How does a small protein hold a surface that mixes exposed loops, charged side chains and patches of hydrocarbon? Each polar group it buries gives up water and needs a partner in return. That is the problem posed by our target, a bacterial TNase-like domain-containing protein. Nothing here has been measured: structures and outcomes alike come from computational prediction.

The target: MTRVTDGDTIQVKAGGTKTTVRLVGIDAPEVSRSKNQPGQPFGKAATKYLAALVLNKTVAIKSYGPDRYGRTLAEVVLDNRIVNIEMIQAGLSEGYRGKPASGLDMAPYRKAEEEAKAAKRGMWVLGEKYVSPRDWRRMKDQLTPDSLHTTGFERF

The starting binder, a 66-residue minibinder: MPDLSEFSEREQRKIRRFARRNISPDYEVVKVMRSDQPDQAVVIARKRGYSDIKSKRMFAVRLDED

Predicted structure:
């Protein structure tokens, strides 16, 4: 059974073992975790799209090893299609901006992103309002500034 | 202030009031958008004279209350 947590993370079962898979090479819009930590535009759409592709399906996992959180970095393959690239093709993820996983060919990911941008699919309709998921995460982490009140900084 | 035309006049007043009351004049509002929730706006402000990500702040604004 496959569960979808957000637009780039799924949980799969094999032989009674649950594995959390992080879709390698992509970065999906953030989803809301609380009222004070807003999700990005298209975060819910990305989650729903990935669920429609993989939920209750048998998928193949092409692993690129663990990330620093212990999740399996992988390409998810269904019917000879790479689901990771399909998320980018739909404009529901960007290509991962950090260091690519060792052995991963990013060229098809970058090409899919260029095509999605040109077609203004999904989040690419946002234009100048677009914020990368990486930048969104960084700004979200700054929503609790209580540690600054003792330094004489102006309130923000 | 960025273009607020996607918001109603009432919503625009709430966003402007929020910014006036809660965001230091040292910061400039650079983006405003709806979040993944229709009754919530996100305001992004940047400290004037800085360009890095650490100079940016994000605020969530409820549009359905008062």
């Amino acid at each position: 059974m496959t569960r979808v947590t957000d637009g780039d993370t799924i949980q799969v079962k094999a032989g009674g073992t649950k594995t959390t898979v992080r879709l390698v090479g992509i970065d999906a819009p953030e989803v809301s975790r609380s009222k004070n930590q807003p999700g990005q535009p298209f975060g819910k759409a990305a989650t729903k799209y990935l669920a429609a592709l993989v939920l209750n399906k048998t998928v193949a996992i092409k692993s690129y090893g663990p990330d620093r959180y212990g999740r399996t970095l992988a390409e998810v393959v269904l019917d000879n299609r790479i689901v990771n690239i399909e998320m980018i093709q739909a404009g529901l993820s960007e290509g991962y901006r950090g260091k690519p996983a060792s052995g991963l060919d990013m060229a098809p990911y970058r090409k899919a992103e260029e095509e999605a941008k040109a077609a203004k699919r999904g989040m690419w309709v946002l234009g100048e309002k677009y914020v990368s998921p990486r930048d969104w995460r960084r700004m979200k982490d700054q929503l609790t500034p209580d540690s600054l009140h003792t330094t004489g900084f102006e309130r923000f | 202030m960025p273009d607020l035309s996607e918001f109603s006049e009432r919503e625009q007043r709430k966003i402007r009031r929020f910014a006036r009351r809660n965001i230091s004049p040292d910061y400039e509002v650079v983006k405003v958008m709806r979040s993944d929730q229709p009754d919530q706006a996100v305001v992004i402000a940047r400290k004037r004279g800085y360009s890095d990500i650490k100079s940016k702040r994000m605020f969530a604004v409820r549009l359905d209350e008062d």

Each variant is built on, and compared with, the best design so far, the incumbent. Changed residues always belong to the binder, and the partners they touch belong to the target.

## Variant 1

We begin with V32→F + F59→L. V32, in the first strand, grazes K129, while F59, in the third, rests against F156. The result is a predicted loss. F32 still only grazes K129, and L59 leaves F156 to brush S147 and L148, so giving up aromatic packing may contribute.

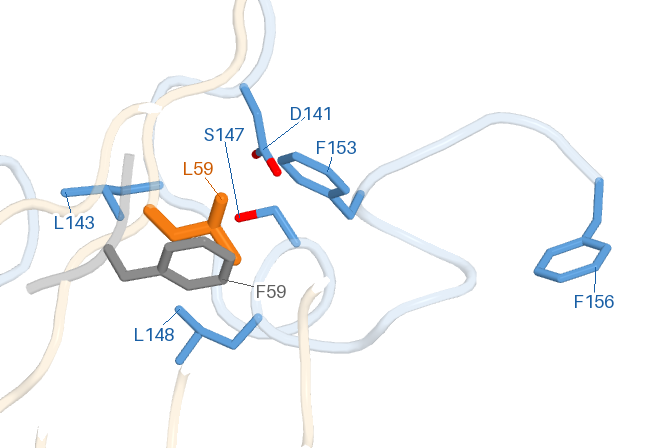
F59→L beside target S147, L148 and F156, with the old side chain gray, the new one orange and target residues blue. Throughout, dashed lines are the polar contacts of just the one model drawn; the text follows the consensus of the predictions, so the two can differ.

## Variant 2

Next comes E6→H + F59→I. Loop residue E6 forms a salt bridge with K129, and F59 lies against F156. The modelled interface deteriorates sharply. I59 still reaches F156, but H6 hardly meets K129. Losing the charge pair is a plausible cause, although the changes are not separated.

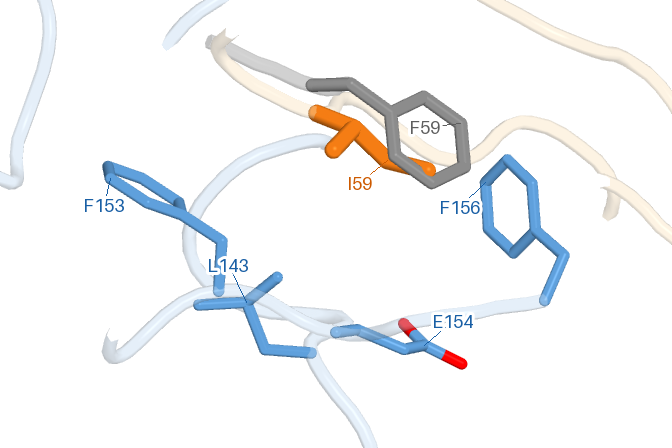
F59→I with target F153 and F156.

## Variant 3

In I44→V + R57→H, second-strand I44 contacts M139, and third-strand R57 hydrogen-bonds to Q142 and leans on F156. This variant is predicted to bind far worse. V44 keeps M139, but H57 trades its partners for S147, perhaps because histidine lacks arginine's reach.

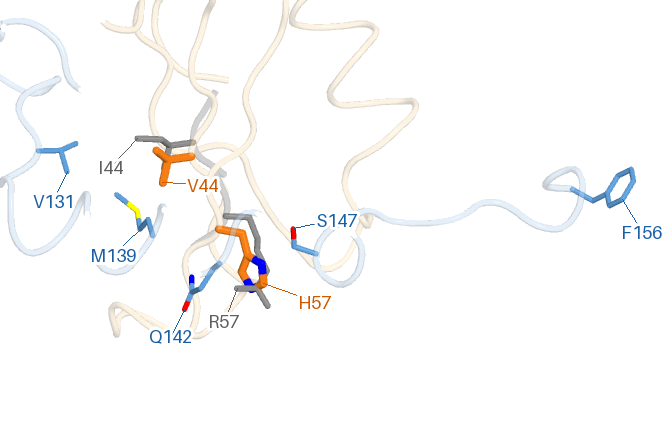
R57→H + I44→V with target M139, Q142, S147 and F156.

## Variant 4

Now take D26→N + Y27→K + R57→K + M58→D. Loop residue D26 has no steady partner, first-strand Y27 shares F156 with R57, and third-strand M58 sits against W136 and M139. The predicted loss is large, and no reliable pose emerges. Placing a charge against that nonpolar patch could be costly, but it is only one suspect.

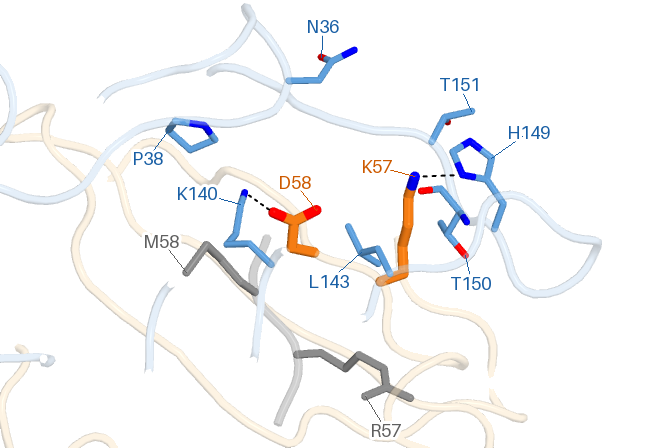
M58→D + R57→K with target P38, K140 and L143.

## Variant 5

Consider E6→S + I23→L + M33→A + R34→Y. E6 pairs with K129, and loop residue I23 has no lasting contact. In the first strand, M33 covers P41 and W136, and R34 brushes P41. We expect a weaker binder. The pose shifts, with A33 and Y34 against K129 and the salt bridge gone. Alanine is probably too small to cover methionine's patch.

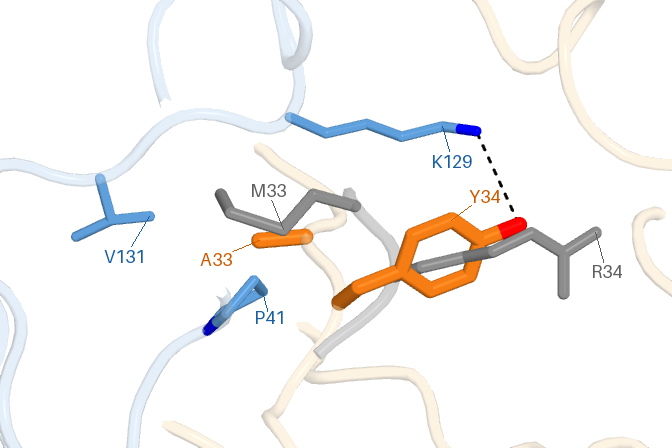
M33→A + R34→Y near target P41, K129 and V131, with the old binder laid onto the new pose.

## Variant 6

Here we have S35→D + I53→D + R57→L + F59→I. In the loops, S35 skims P38 and G39, and I53 contacts D135, R138 and M139. R57 holds Q142 and, like F59, touches F156. The combination is predicted to destabilize the complex greatly. Without a trustworthy pose, contacts cannot tell us why.

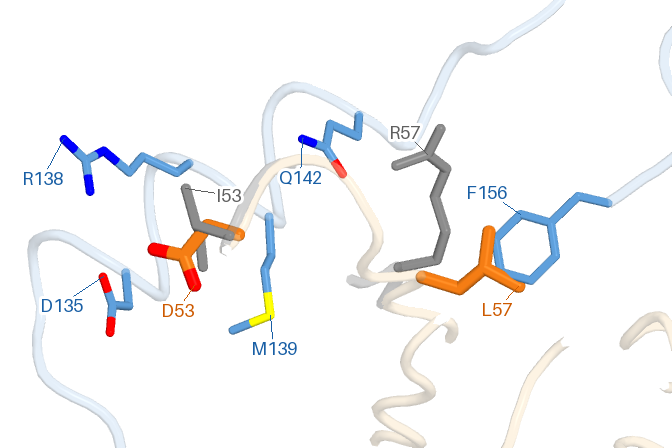
R57→L + I53→D laid onto the earlier pose, near target D135, R138, Q142 and F156.

## Variant 7

M33→Y + M58→W replaces both methionines that flank W136, one also touching P41 and the other M139. A large predicted loss follows, and the binder's placement becomes uncertain. Rigid rings may fit poorly where flexible chains can adapt.

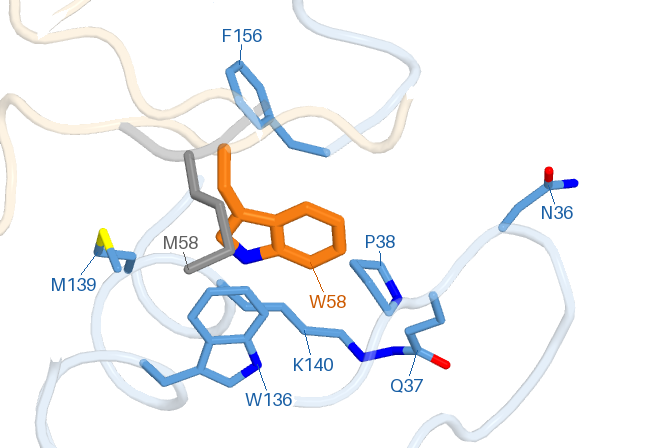
M58→W with target P38, W136 and M139.

## Variant 8

We turn to N22→H + D36→N. N22, in the first helix, just reaches F156. Loop residue D36 hydrogen-bonds to the backbone of S32 and G39, and its own backbone bonds to K44. The modelled interface deteriorates. H22 gains F153 and E154, while N36 keeps everything except the K44 bond. These modest differences do not clearly explain the outcome.

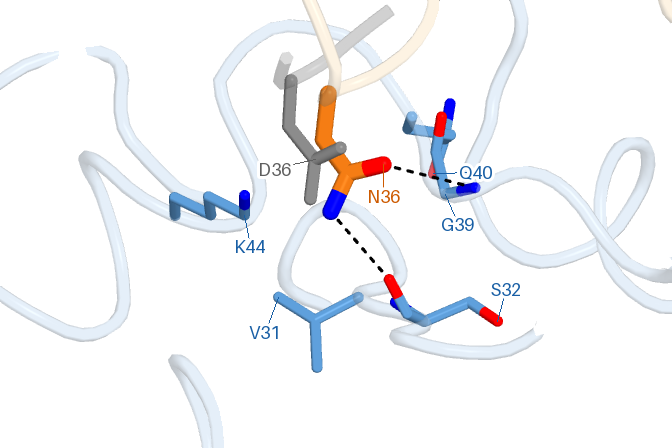
D36→N with target S32, G39 and K44.

## Variant 9

In V42→T + M58→H, second-strand V42 nestles against P38 and W136, while M58 meets W136 and M139. We expect a much weaker binder, and no dependable pose appears. Both changes add polar groups to a greasy patch, probably without replacing the water they would shed.

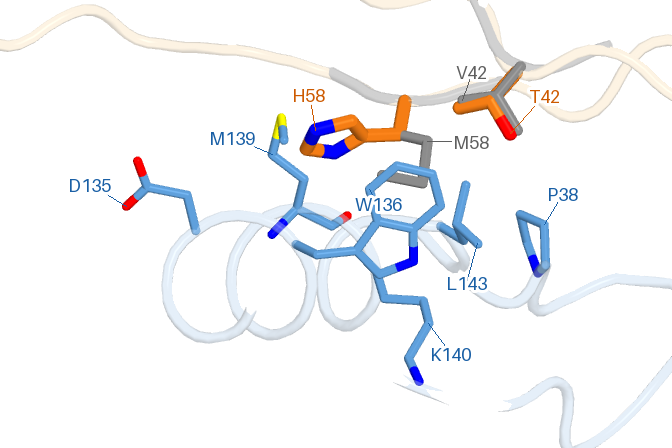
M58→H + V42→T laid onto the earlier pose, near target P38, W136 and M139.

## Variant 10

K31→R + K56→R preserves both charges. First-strand K31 lies along K129 and hydrogen-bonds to the backbone of E128 and Y130, while third-strand K56 touches M139. The variant is predicted to bind worse. R56 keeps M139, but R31 drops Y130 and picks up V131, and the pose shifts. Arginine's broader tip may be harder to accommodate.

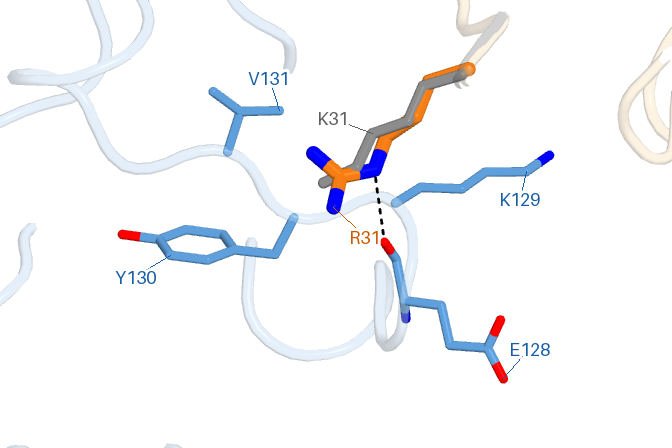
K31→R with target E128, K129, Y130 and V131.

## Variant 11

Next is I53→E + A60→L. I53 lies against D135, R138 and M139, and third-strand A60 touches P38. This brings a predicted gain, and the variant becomes the incumbent. E53 forms a salt bridge with R138, despite the like charge of nearby D135, and L60 spans P38 and L143. Either could help, even as binder R57 loses its bond to Q142.

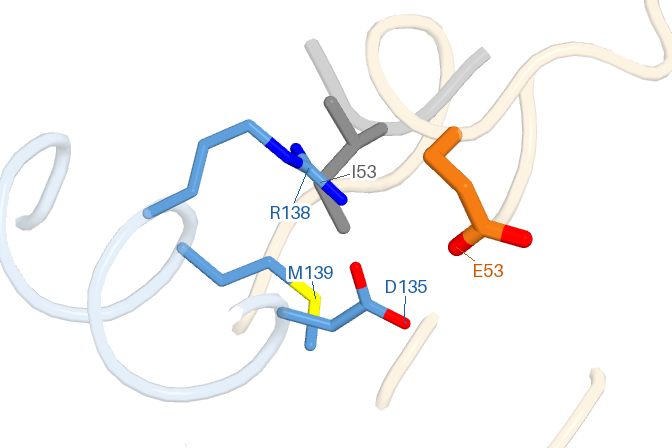
I53→E with target D135, R138 and M139.

## Variant 12

We now try F18→Y + V32→F + E53→G + M58→V. Helical F18 has no steady partner, V32 grazes K129, E53 pairs with R138, and M58 contacts W136, M139 and L143. The modelled interface deteriorates severely, leaving no credible pose. Glycine cannot form the salt bridge, and valine may be too short to fill methionine's place.

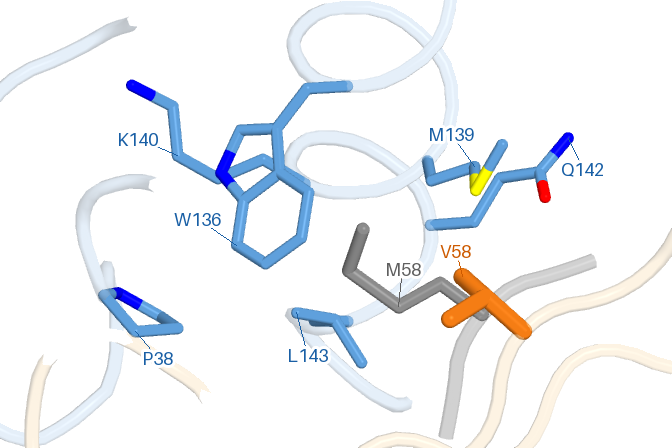
M58→V with target W136, M139 and L143.

## Variant 13

K31→I + R62→H removes two positive charges. K31 touches K129 and bonds to the Y130 backbone, while third-strand R62 sits near the like charge of K35. The pair is predicted to stabilize the complex, and both are carried forward. I31 keeps the K129 packing without the hydrogen bond, and H62 merely brushes K35 and N36. Less repulsion from the target's lysines is a reasonable inference.

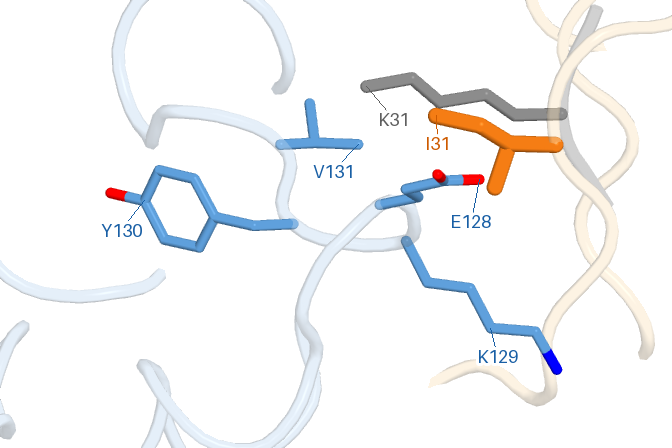
K31→I with target K129 and Y130.

## Variant 14

Then comes I23→V + M33→Q + S35→A + K47→R. I23 and second-strand K47 lack steady partners, M33 now contacts P41, K129 and W136, and S35 skims P38 and G39. The modelled interface improves, so all four enter the incumbent. Q33 keeps P41 and hydrogen-bonds to the K129 backbone, while the other three remain peripheral. Binder D36 also resettles, bonding to the G43 backbone. Glutamine's mix of reach and polarity may help, though it is not tested alone.

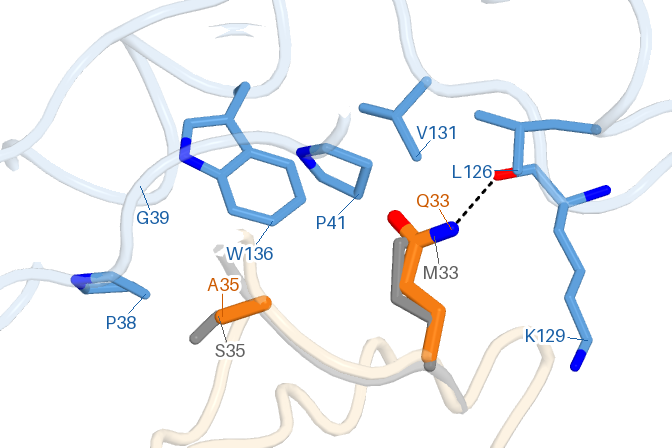
M33→Q + S35→A with target P38, G39, P41 and K129.

## Variant 15

Take S24→V + D36→W + I44→W + R57→Y. Loop residue S24 has no regular contact, D36 bonds to the backbone of G39, G43 and K44, I44 touches M139, and R57 now pairs with E154. The variant is predicted to bind far worse, with no convincing pose. The large rings may crowd the interface, and tyrosine cannot keep the salt bridge.

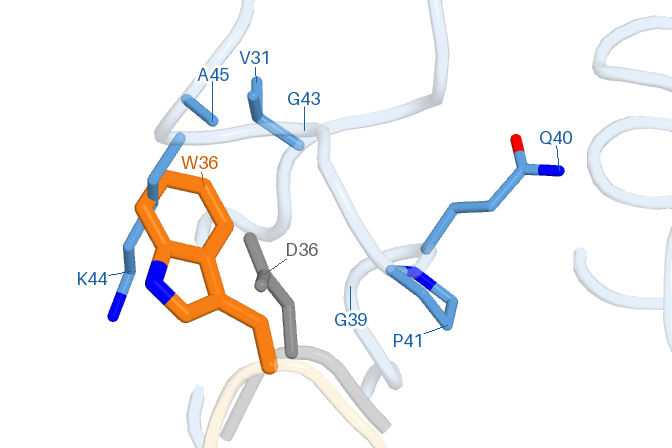
D36→W laid onto the earlier pose, near target G39, G43 and K44.

## Variant 16

D36→M + E53→K replaces two acids. D36 sits against the stretch from G39 to K44. E53 lies near D135 and now holds R138 through a backbone hydrogen bond, without the salt bridge. Predicted binding is essentially unchanged, so the incumbent stays. M36 packs against V31, S32, G43 and K44 and keeps the G39 backbone bond, while K53 keeps the R138 bond. Main-chain bonds may matter more here than charge, or the changes may offset each other.

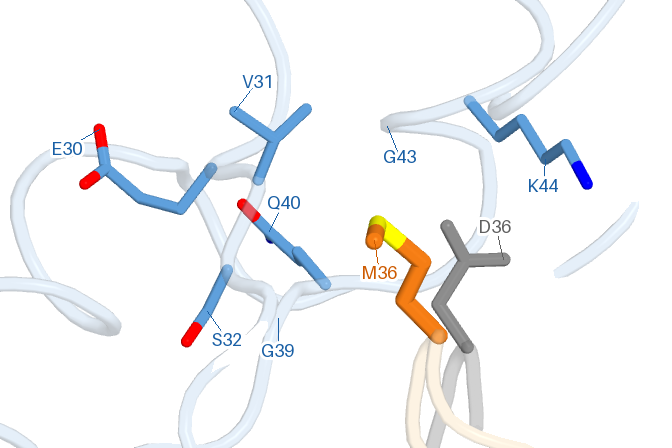
D36→M with target V31, S32, G39, G43 and K44.

## What this target wants

The best design is variant 14, which carries I23→V + K31→I + M33→Q + S35→A + K47→R + I53→E + A60→L + R62→H. Its modelled interface is confident, and it is predicted to bind far better than the start.

Its sequence: MPDLSEFSEREQRKIRRFARRNVSPDYEVVIVQRADQPDQAVVIARRRGYSDEKSKRMFLVHLDED

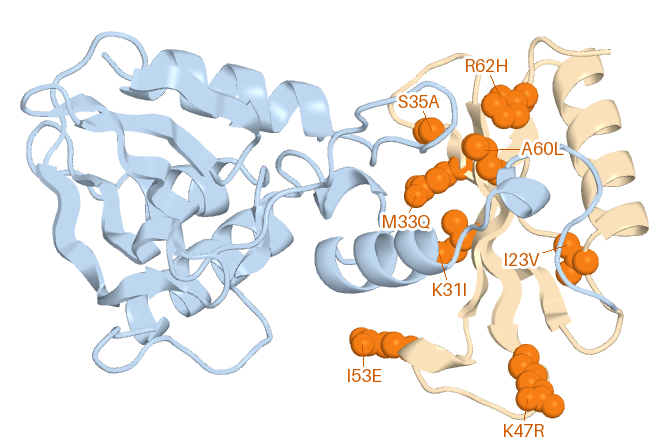
The final complex, with the target pale blue, the binder pale orange and the changed side chains as orange spheres.

The predictions favor a nonpolar centre, with binder V42, I44, M58 and L60 covering target P38, W136, M139 and L143. Every variant that replaces M58 loses its pose, although always alongside other changes.

Around that centre, they favor an acid at binder position 6, an aliphatic residue at 31 and a hydrogen-bonding side chain at 33, all meeting target K129. Binder R57, which ends up paired with target E154, and F59 both seem worth keeping. Binder positions 36 and 53 make backbone bonds to target G39 and R138, and tolerate at least one quite different pair of side chains.

The predictions argue against polar groups or bulky rings in the centre, shorter residues at binder position 57, and positive charge beside target K35 and K129. Because the changes always come in groups, each preference remains an inference.